Changes to a minibinder against a thioredoxin domain-containing protein

A phenylalanine in a loop near the target's C-terminus marked this site, flanked by aspartates and close to a proline. Next to that loop lay the target's N-terminal segment, which supplied a leucine and another proline. The target was a thioredoxin domain-containing protein, possibly just one domain of it, and the binder had 94 residues. All structures and binding effects described here came from computation, and none was measured.

Target sequence: MARTLSSPQVLKTGASAPDFQLKGVDGKMHSLSEYKGKATLVVFICNHCPFVKARIGDIVALQSKFKPSELQVVGINSNDPSYQDEGFDNMVKFSKEYGLNFPYLIDESQDIARAYGAVCTPDPFLFVDGKLAFHGRINDAMEPEARPTVPVMENNVRTLLSGKKLEKDFDPSIGCSIKWKNNN

Starting binder: QPPPFTLEDVRYYAKYMREWYVEDPKLFLRLLEEFAEQIFGGLSPEEREQFIQEQEQEEQQEEQQAQQAGGAERERRRLLAEASRRWIRAARQV

Predicted starting complex, target first:
Amino acid sequence: MARTLSSPQVLKTGASAPDFQLKGVDGKMHSLSEYKGKATLVVFICNHCPFVKARIGDIVALQSKFKPSELQVVGINSNDPSYQDEGFDNMVKFSKEYGLNFPYLIDESQDIARAYGAVCTPDPFLFVDGKLAFHGRINDAMEPEARPTVPVMENNVRTLLSGKKLEKDFDPSIGCSIKWKNNN
Amino acid sequence: QPPPFTLEDVRYYAKYMREWYVEDPKLFLRLLEEFAEQIFGGLSPEEREQFIQEQEQEEQQEEQQAQQAGGAERERRRLLAEASRRWIRAARQV
């Protein structure tokens, strides 16, 4: 299984969030600018990845702990839609199977993954007031089989919502490499 | 395909990954071994040596501060110095 660590190459702390216009599993178009809450967590995920499957319940739980005015999670699938178990129809199935309580959007051109510098799934980017505040893992469970003991993202969201700064604003995630289309 | 890491990228990575050594040294070493080529493979020999020198300076600073600290803070600083030594070793082996 090909896997990689999050890359700090494109977005640095304080960078403005790249906007998008992407179709969600609800059949509607979504933009980042429509989310007016204090914090937005843009997380690159996919349908087939064991790292995503192991962590998706933690991400769903994270959204449940906050009102949308406090935190809005947004999932983006940037994998090649032709890769096994990827693509829009399988995203709809994945959303139902795992009970996603946040928008799940398809980045078919992969331009949004490139704009964020996303390289793996999960690859989480936390924005406060539209600026990157934290790029990093959901929790301390790195391998799919590991049991989390520290809810890293939840702790960081709570710290940031309280008006405090983080001591650590990059804490790379590990996951399956994004499946890039064969581009000419 | 994202571009190779620049020296600035490697510095940023090292700054924030060193805490993994304090939290879980085995995890840190496994990840560093696995991803060393991704991290360092794009650096020129001059950039790699500059990174190594910076890590040697950080190692020395952490050891000095550890000698003046006590208890848990001393141990934390010794682990951070060891993390710098592990970065140096990995950079030299790629």

In the starting model, the binder's N-terminal loop ran past target Q9. On helix 1, binder Y12, Y13 and Y16 surrounded target F170, while binder W20 reached target M142 and P172. Helix 2 lay against the target's N-terminal strand. Each mutant was made from the best design so far, called the parent, and compared with it.

Mutant 1. E19T changed a helix 1 glutamate that only grazed target K168. Predicted recognition of the target was better. The threonine formed a hydrogen bond to K168, so a short polar side chain seemed better placed for this lysine than a long, flexible acid, despite the loss of charge. The change was kept.

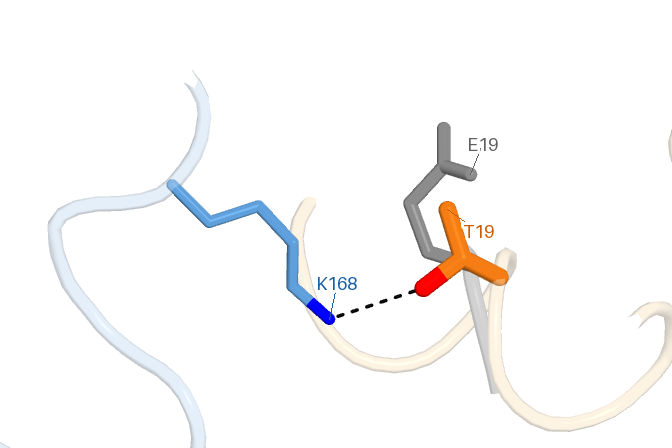
E19T beside target K168, with the old side chain gray, the new one orange and target residues blue. In every panel, a dashed line is a polar contact in that particular model; a bond that most other predictions lack is treated as absent in the text.

Mutant 2. Y16S replaced a helix 1 tyrosine that rested on target K168 and F170 and hydrogen-bonded to target D169. Computed affinity was higher than the parent's. The serine made a backbone hydrogen bond with K168 and further hydrogen bonds to the F170 backbone and to target D171. A small residue probably let the helix sit close enough to the loop to reach its main chain. Y16S was carried forward.

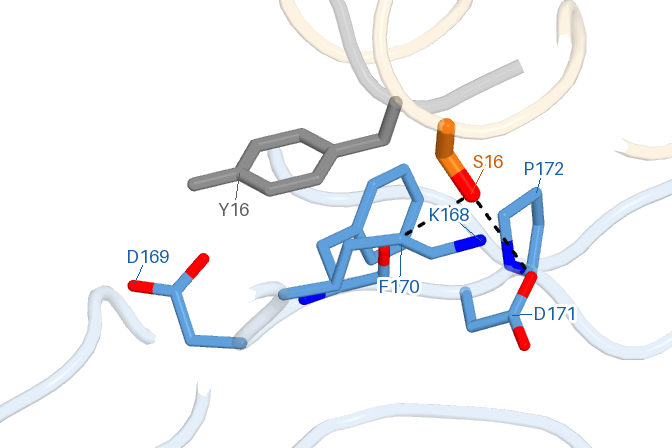
Y16S with target K168, D169, F170, D171 and P172.

Mutant 3. Y13R altered the helix 1 tyrosine that lay among target L5, P8, F170 and P172 and hydrogen-bonded to the backbone of target S6. Following this change, the binder was predicted to bind much more weakly. Arginine preserved the bond to S6 but none of the packing. The ring's main contribution was therefore likely to be filling this nonpolar patch, a job poorly suited to a slender, charged side chain. The parent was retained.

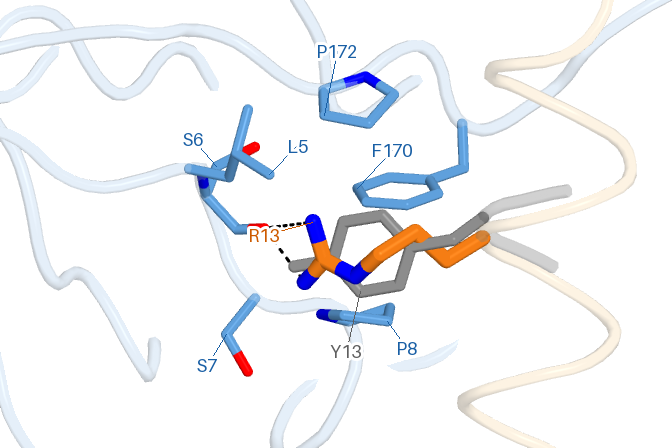
Y13R among target L5, S6, S7, P8, F170 and P172.

Mutant 4. D9N changed a helix 1 aspartate that touched target P8, hydrogen-bonded to target Q9 and formed a salt bridge with target K12. In this mutant, modelled recognition improved. Asparagine kept only the packing on P8. Elsewhere, binder S16 lost its bond to target D171 and settled on target F170, and binder M17 regained a contact with target P172. The contacts did not clearly explain the gain, but the salt bridge appeared dispensable. This mutant became the parent.

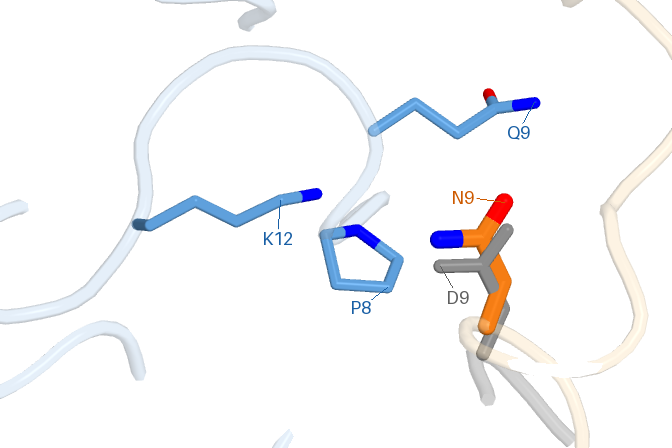
D9N next to target P8, Q9 and K12.

Mutant 5. F35D replaced the helix 2 phenylalanine that covered target R3, T4, L5 and I174. Predicted affinity fell far below the parent's. Aspartate scarcely reached R3 and L5, and binder Q38 lost its hydrogen bond to target T4. Even with an arginine nearby, a short acid apparently could not stand in for a ring lying across the nonpolar faces of these strands. The change was dropped.

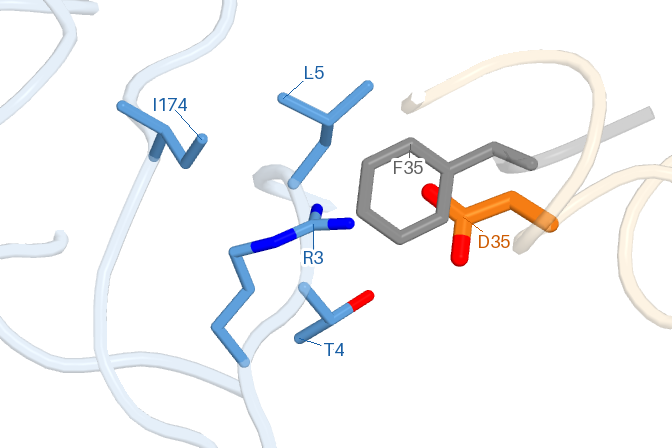
F35D facing target R3, T4, L5 and I174.

Mutant 6. F5V/E23I changed a loop phenylalanine that leaned on target Q9 and a helix 1 glutamate paired with target R137. With both changes, the binder was expected to bind more weakly. Valine only brushed Q9, isoleucine found no lasting partner, and binder P3 lost its backbone hydrogen bond to Q9. A looser N-terminal loop or the missing salt bridge could have been responsible, and this mutant did not separate them. Neither change was kept.

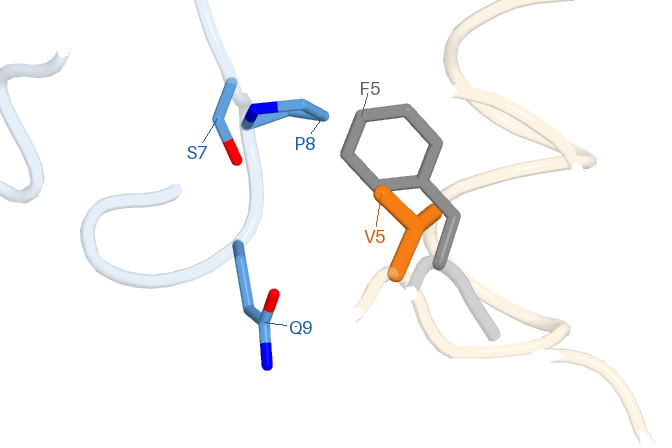
F5V near target S7, P8 and Q9.

Mutant 7. P3L replaced a proline in the binder's N-terminal loop whose backbone hydrogen-bonded to target Q9. Recognition was predicted to be about the same. Leucine made the same bond, as might be expected for a main-chain contact that depends little on the side chain. With no clear gain, the proline stayed.

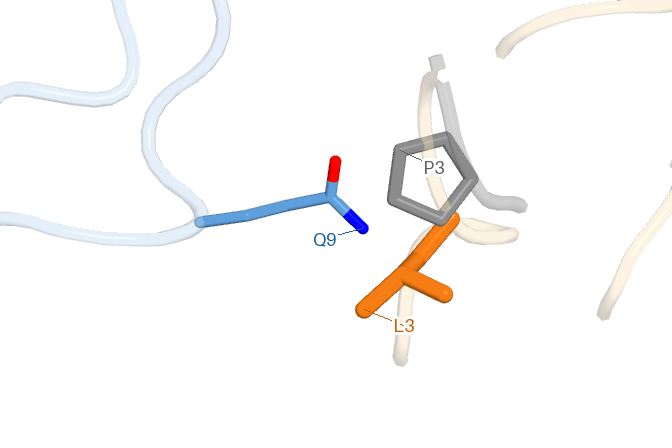
P3L beside target Q9.

Mutant 8. L27D/F35L changed two helix 2 residues: the leucine resting on target M142 and the phenylalanine over target R3, T4, L5 and I174. Computed affinity was far lower than the parent's. The complex could not be modelled with confidence, so no new contacts could be assigned. Putting a charge against methionine and shrinking the cover over the strands were both plausible causes. The pair was discarded.

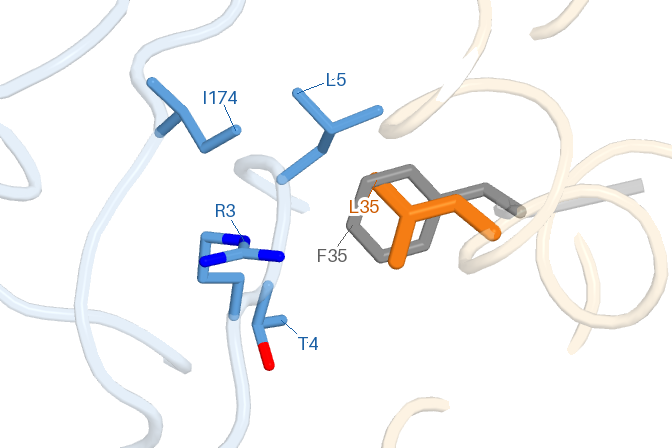
F35L with target R3, T4, L5 and I174.

Mutant 9. L27F put an aromatic ring in place of the binder leucine on target M142. Predicted binding became much weaker. The phenylalanine touched both M142 and target R137, but binder W20 lost its packing on R137, and binder S16 lost its bonds with target K168 and F170. The larger side chain seemed to shift the binder, gaining a local contact at the expense of those along helix 1. Leucine was retained.

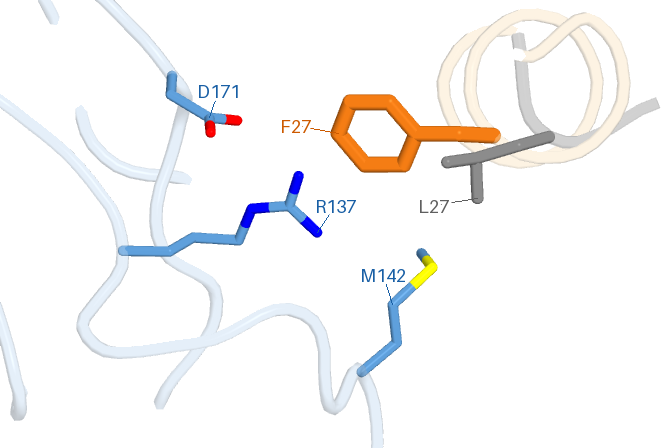
L27F with target R137, M142 and D171, the old binder laid onto the new pose.

Mutant 10. S16Y restored the starting tyrosine in place of the serine, which now made backbone-mediated hydrogen bonds with target K168 and F170 and also touched the F170 ring. Modelled recognition was much poorer. Tyrosine packed on F170 and bonded to target D169, but the serine's hydrogen bonds were gone. Binder W20 and E23 also lost contact with target R137, and binder L27 with target M142. As mutant 2 had suggested, bulk here probably held the helix away from the loop. Serine stayed.

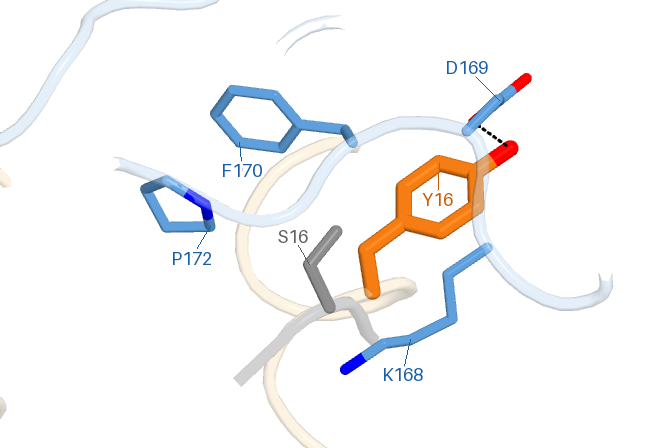
S16Y against target K168, D169, F170 and P172.

Mutant 11. S16V exchanged the same serine, hydrogen-bonded to the target loop, for a small, branched, nonpolar residue. Predicted affinity was far lower than the parent's. Valine touched target F170 but made no hydrogen bonds, and binder T19 lost its bond to target K168. Being smaller than tyrosine was evidently not enough: the missing hydroxyl, the branching or both may have prevented a close approach. The change was not kept.

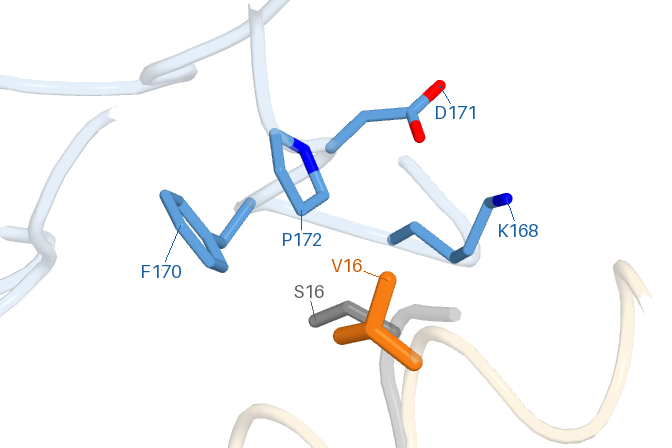
S16V with target K168, F170, D171 and P172.

Mutant 12. S16F placed a ring with no hydroxyl at that serine's position against target K168 and F170. Following this change, the binder was expected to bind much more weakly. Phenylalanine packed on both residues without hydrogen-bonding, while binder N9, M17 and E23 lost their contacts with target P8, P172 and R137, respectively. Taken together, the position 16 mutants suggested that close polar contact with this loop was worth more than added nonpolar surface. The parent was unchanged.

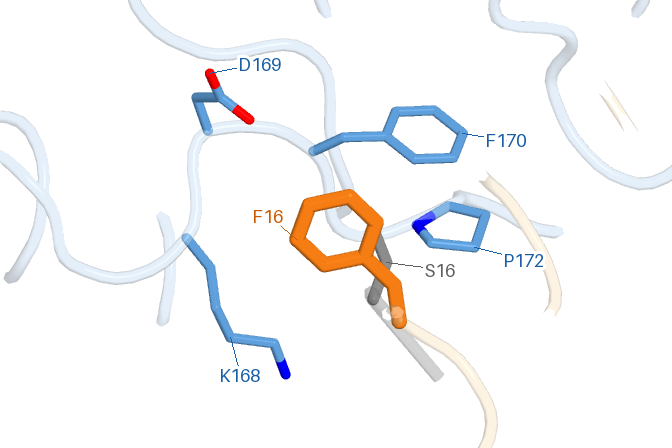
S16F beside target K168, D169, F170 and P172.

Mutant 13. E23A/L31K changed the helix 1 glutamate paired with target R137 and a helix 2 leucine that lay just within reach of target R3 and I174. Predicted recognition was better. Alanine made no stable contact. The lysine lay along target M142 and I174, hydrogen-bonded to the M142 backbone and formed a salt bridge with target E143, which binder R30 gave up. Binder Q38 and I39 also engaged target L5. Lysine's nonpolar stem and charged tip seemed to suit this mixed surface, although like charges now sat close together: binder K31 near target R3, and binder E34 near E143. Neither change was tested alone, so the credit belonged to the pair, and both were carried forward.

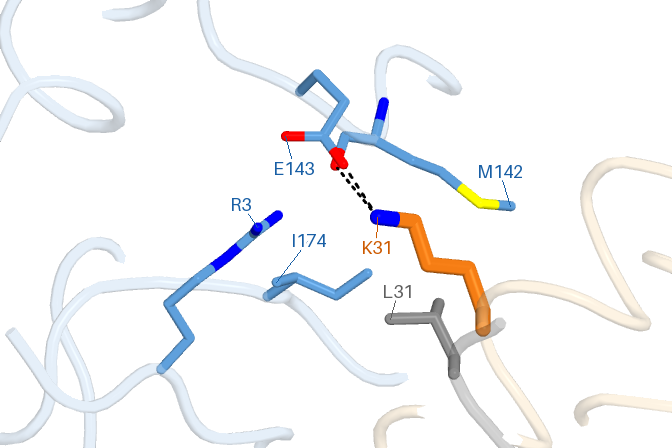
L31K among target R3, M142, E143 and I174.

Mutant 14. K31F/F35Q replaced the lysine spanning target M142, E143 and I174, along with the phenylalanine on target T4, L5 and I174. Computed affinity dropped far below the parent's. The new phenylalanine touched only L5, and the glutamine made only glancing contact with target R3. Binder W20 also lost its contacts with target D171 and P172. A ring one helical turn away apparently did not compensate for what had been removed, though the loss could not be assigned to either change. Both were dropped.

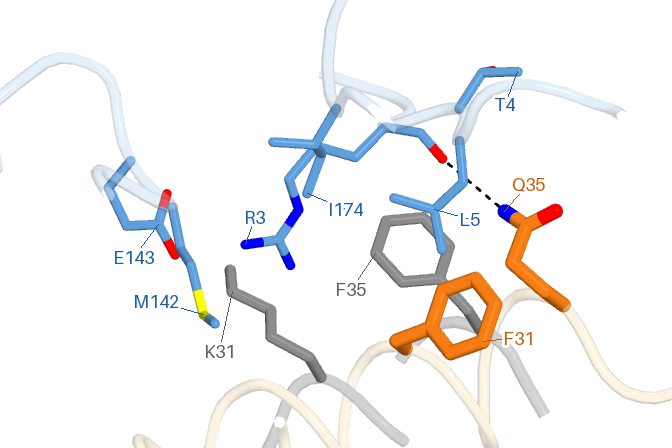
K31F/F35Q with target R3, T4, L5, M142, E143 and I174.

Mutant 15. P2A/F35Y changed a loop proline that lightly touched target Q9 and added a hydroxyl to the ring covering target T4, L5 and I174. The binder was predicted to bind much more weakly. Alanine remained marginal at Q9, and tyrosine kept T4 and L5 but lost I174. Binder M17 left target L5 and P172, and binder K31 lost its bond to the target M142 backbone. The hydroxyl may have been hard to accommodate on this nonpolar surface, but an effect of P2A could not be excluded. The parent was retained.

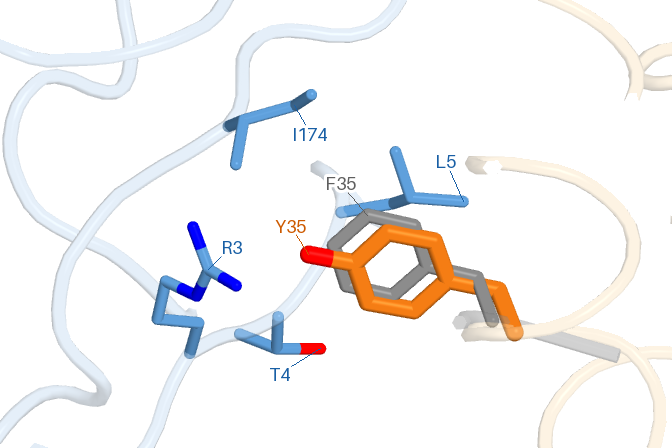
F35Y facing target R3, T4, L5 and I174.

The best design overall was mutant 13, carrying D9N/Y16S/E19T/E23A/L31K. Its interface was modelled with confidence, and its predicted binding was far better than the starting binder's.

Final binder: QPPPFTLENVRYYAKSMRTWYVADPKLFLRKLEEFAEQIFGGLSPEEREQFIQEQEQEEQQEEQQAQQAGGAERERRRLLAEASRRWIRAARQV

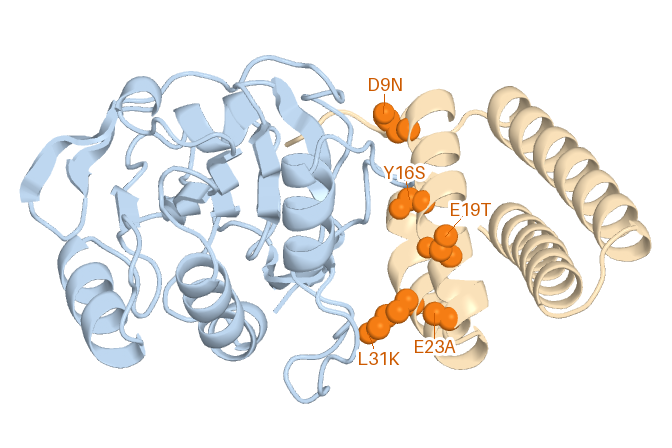
The final complex, with the target pale blue, the binder pale orange and side chains that differ from the start as orange spheres.

For this target, the predictions favored aromatic cover on the nonpolar patches: binder Y13 among target L5, P8, F170 and P172, and binder F35 over target T4, L5 and I174. Binder Y12 and W20 also made broad contacts but were never varied. Along the target loop from K168 to F170, the predictions preferred small hydroxyl-bearing residues, serine at binder position 16 and threonine at 19. Leucine suited position 27 against target M142, and lysine at 31, introduced with alanine at 23, reached target E143. Neutral asparagine did better than aspartate at position 9, and position 3 tolerated leucine.

The changes to avoid, according to the predictions, were arginine at binder position 13, valine or an aromatic ring at 16, and phenylalanine at 27. Every mutant that replaced F35 also fared much worse, although only aspartate was tested alone.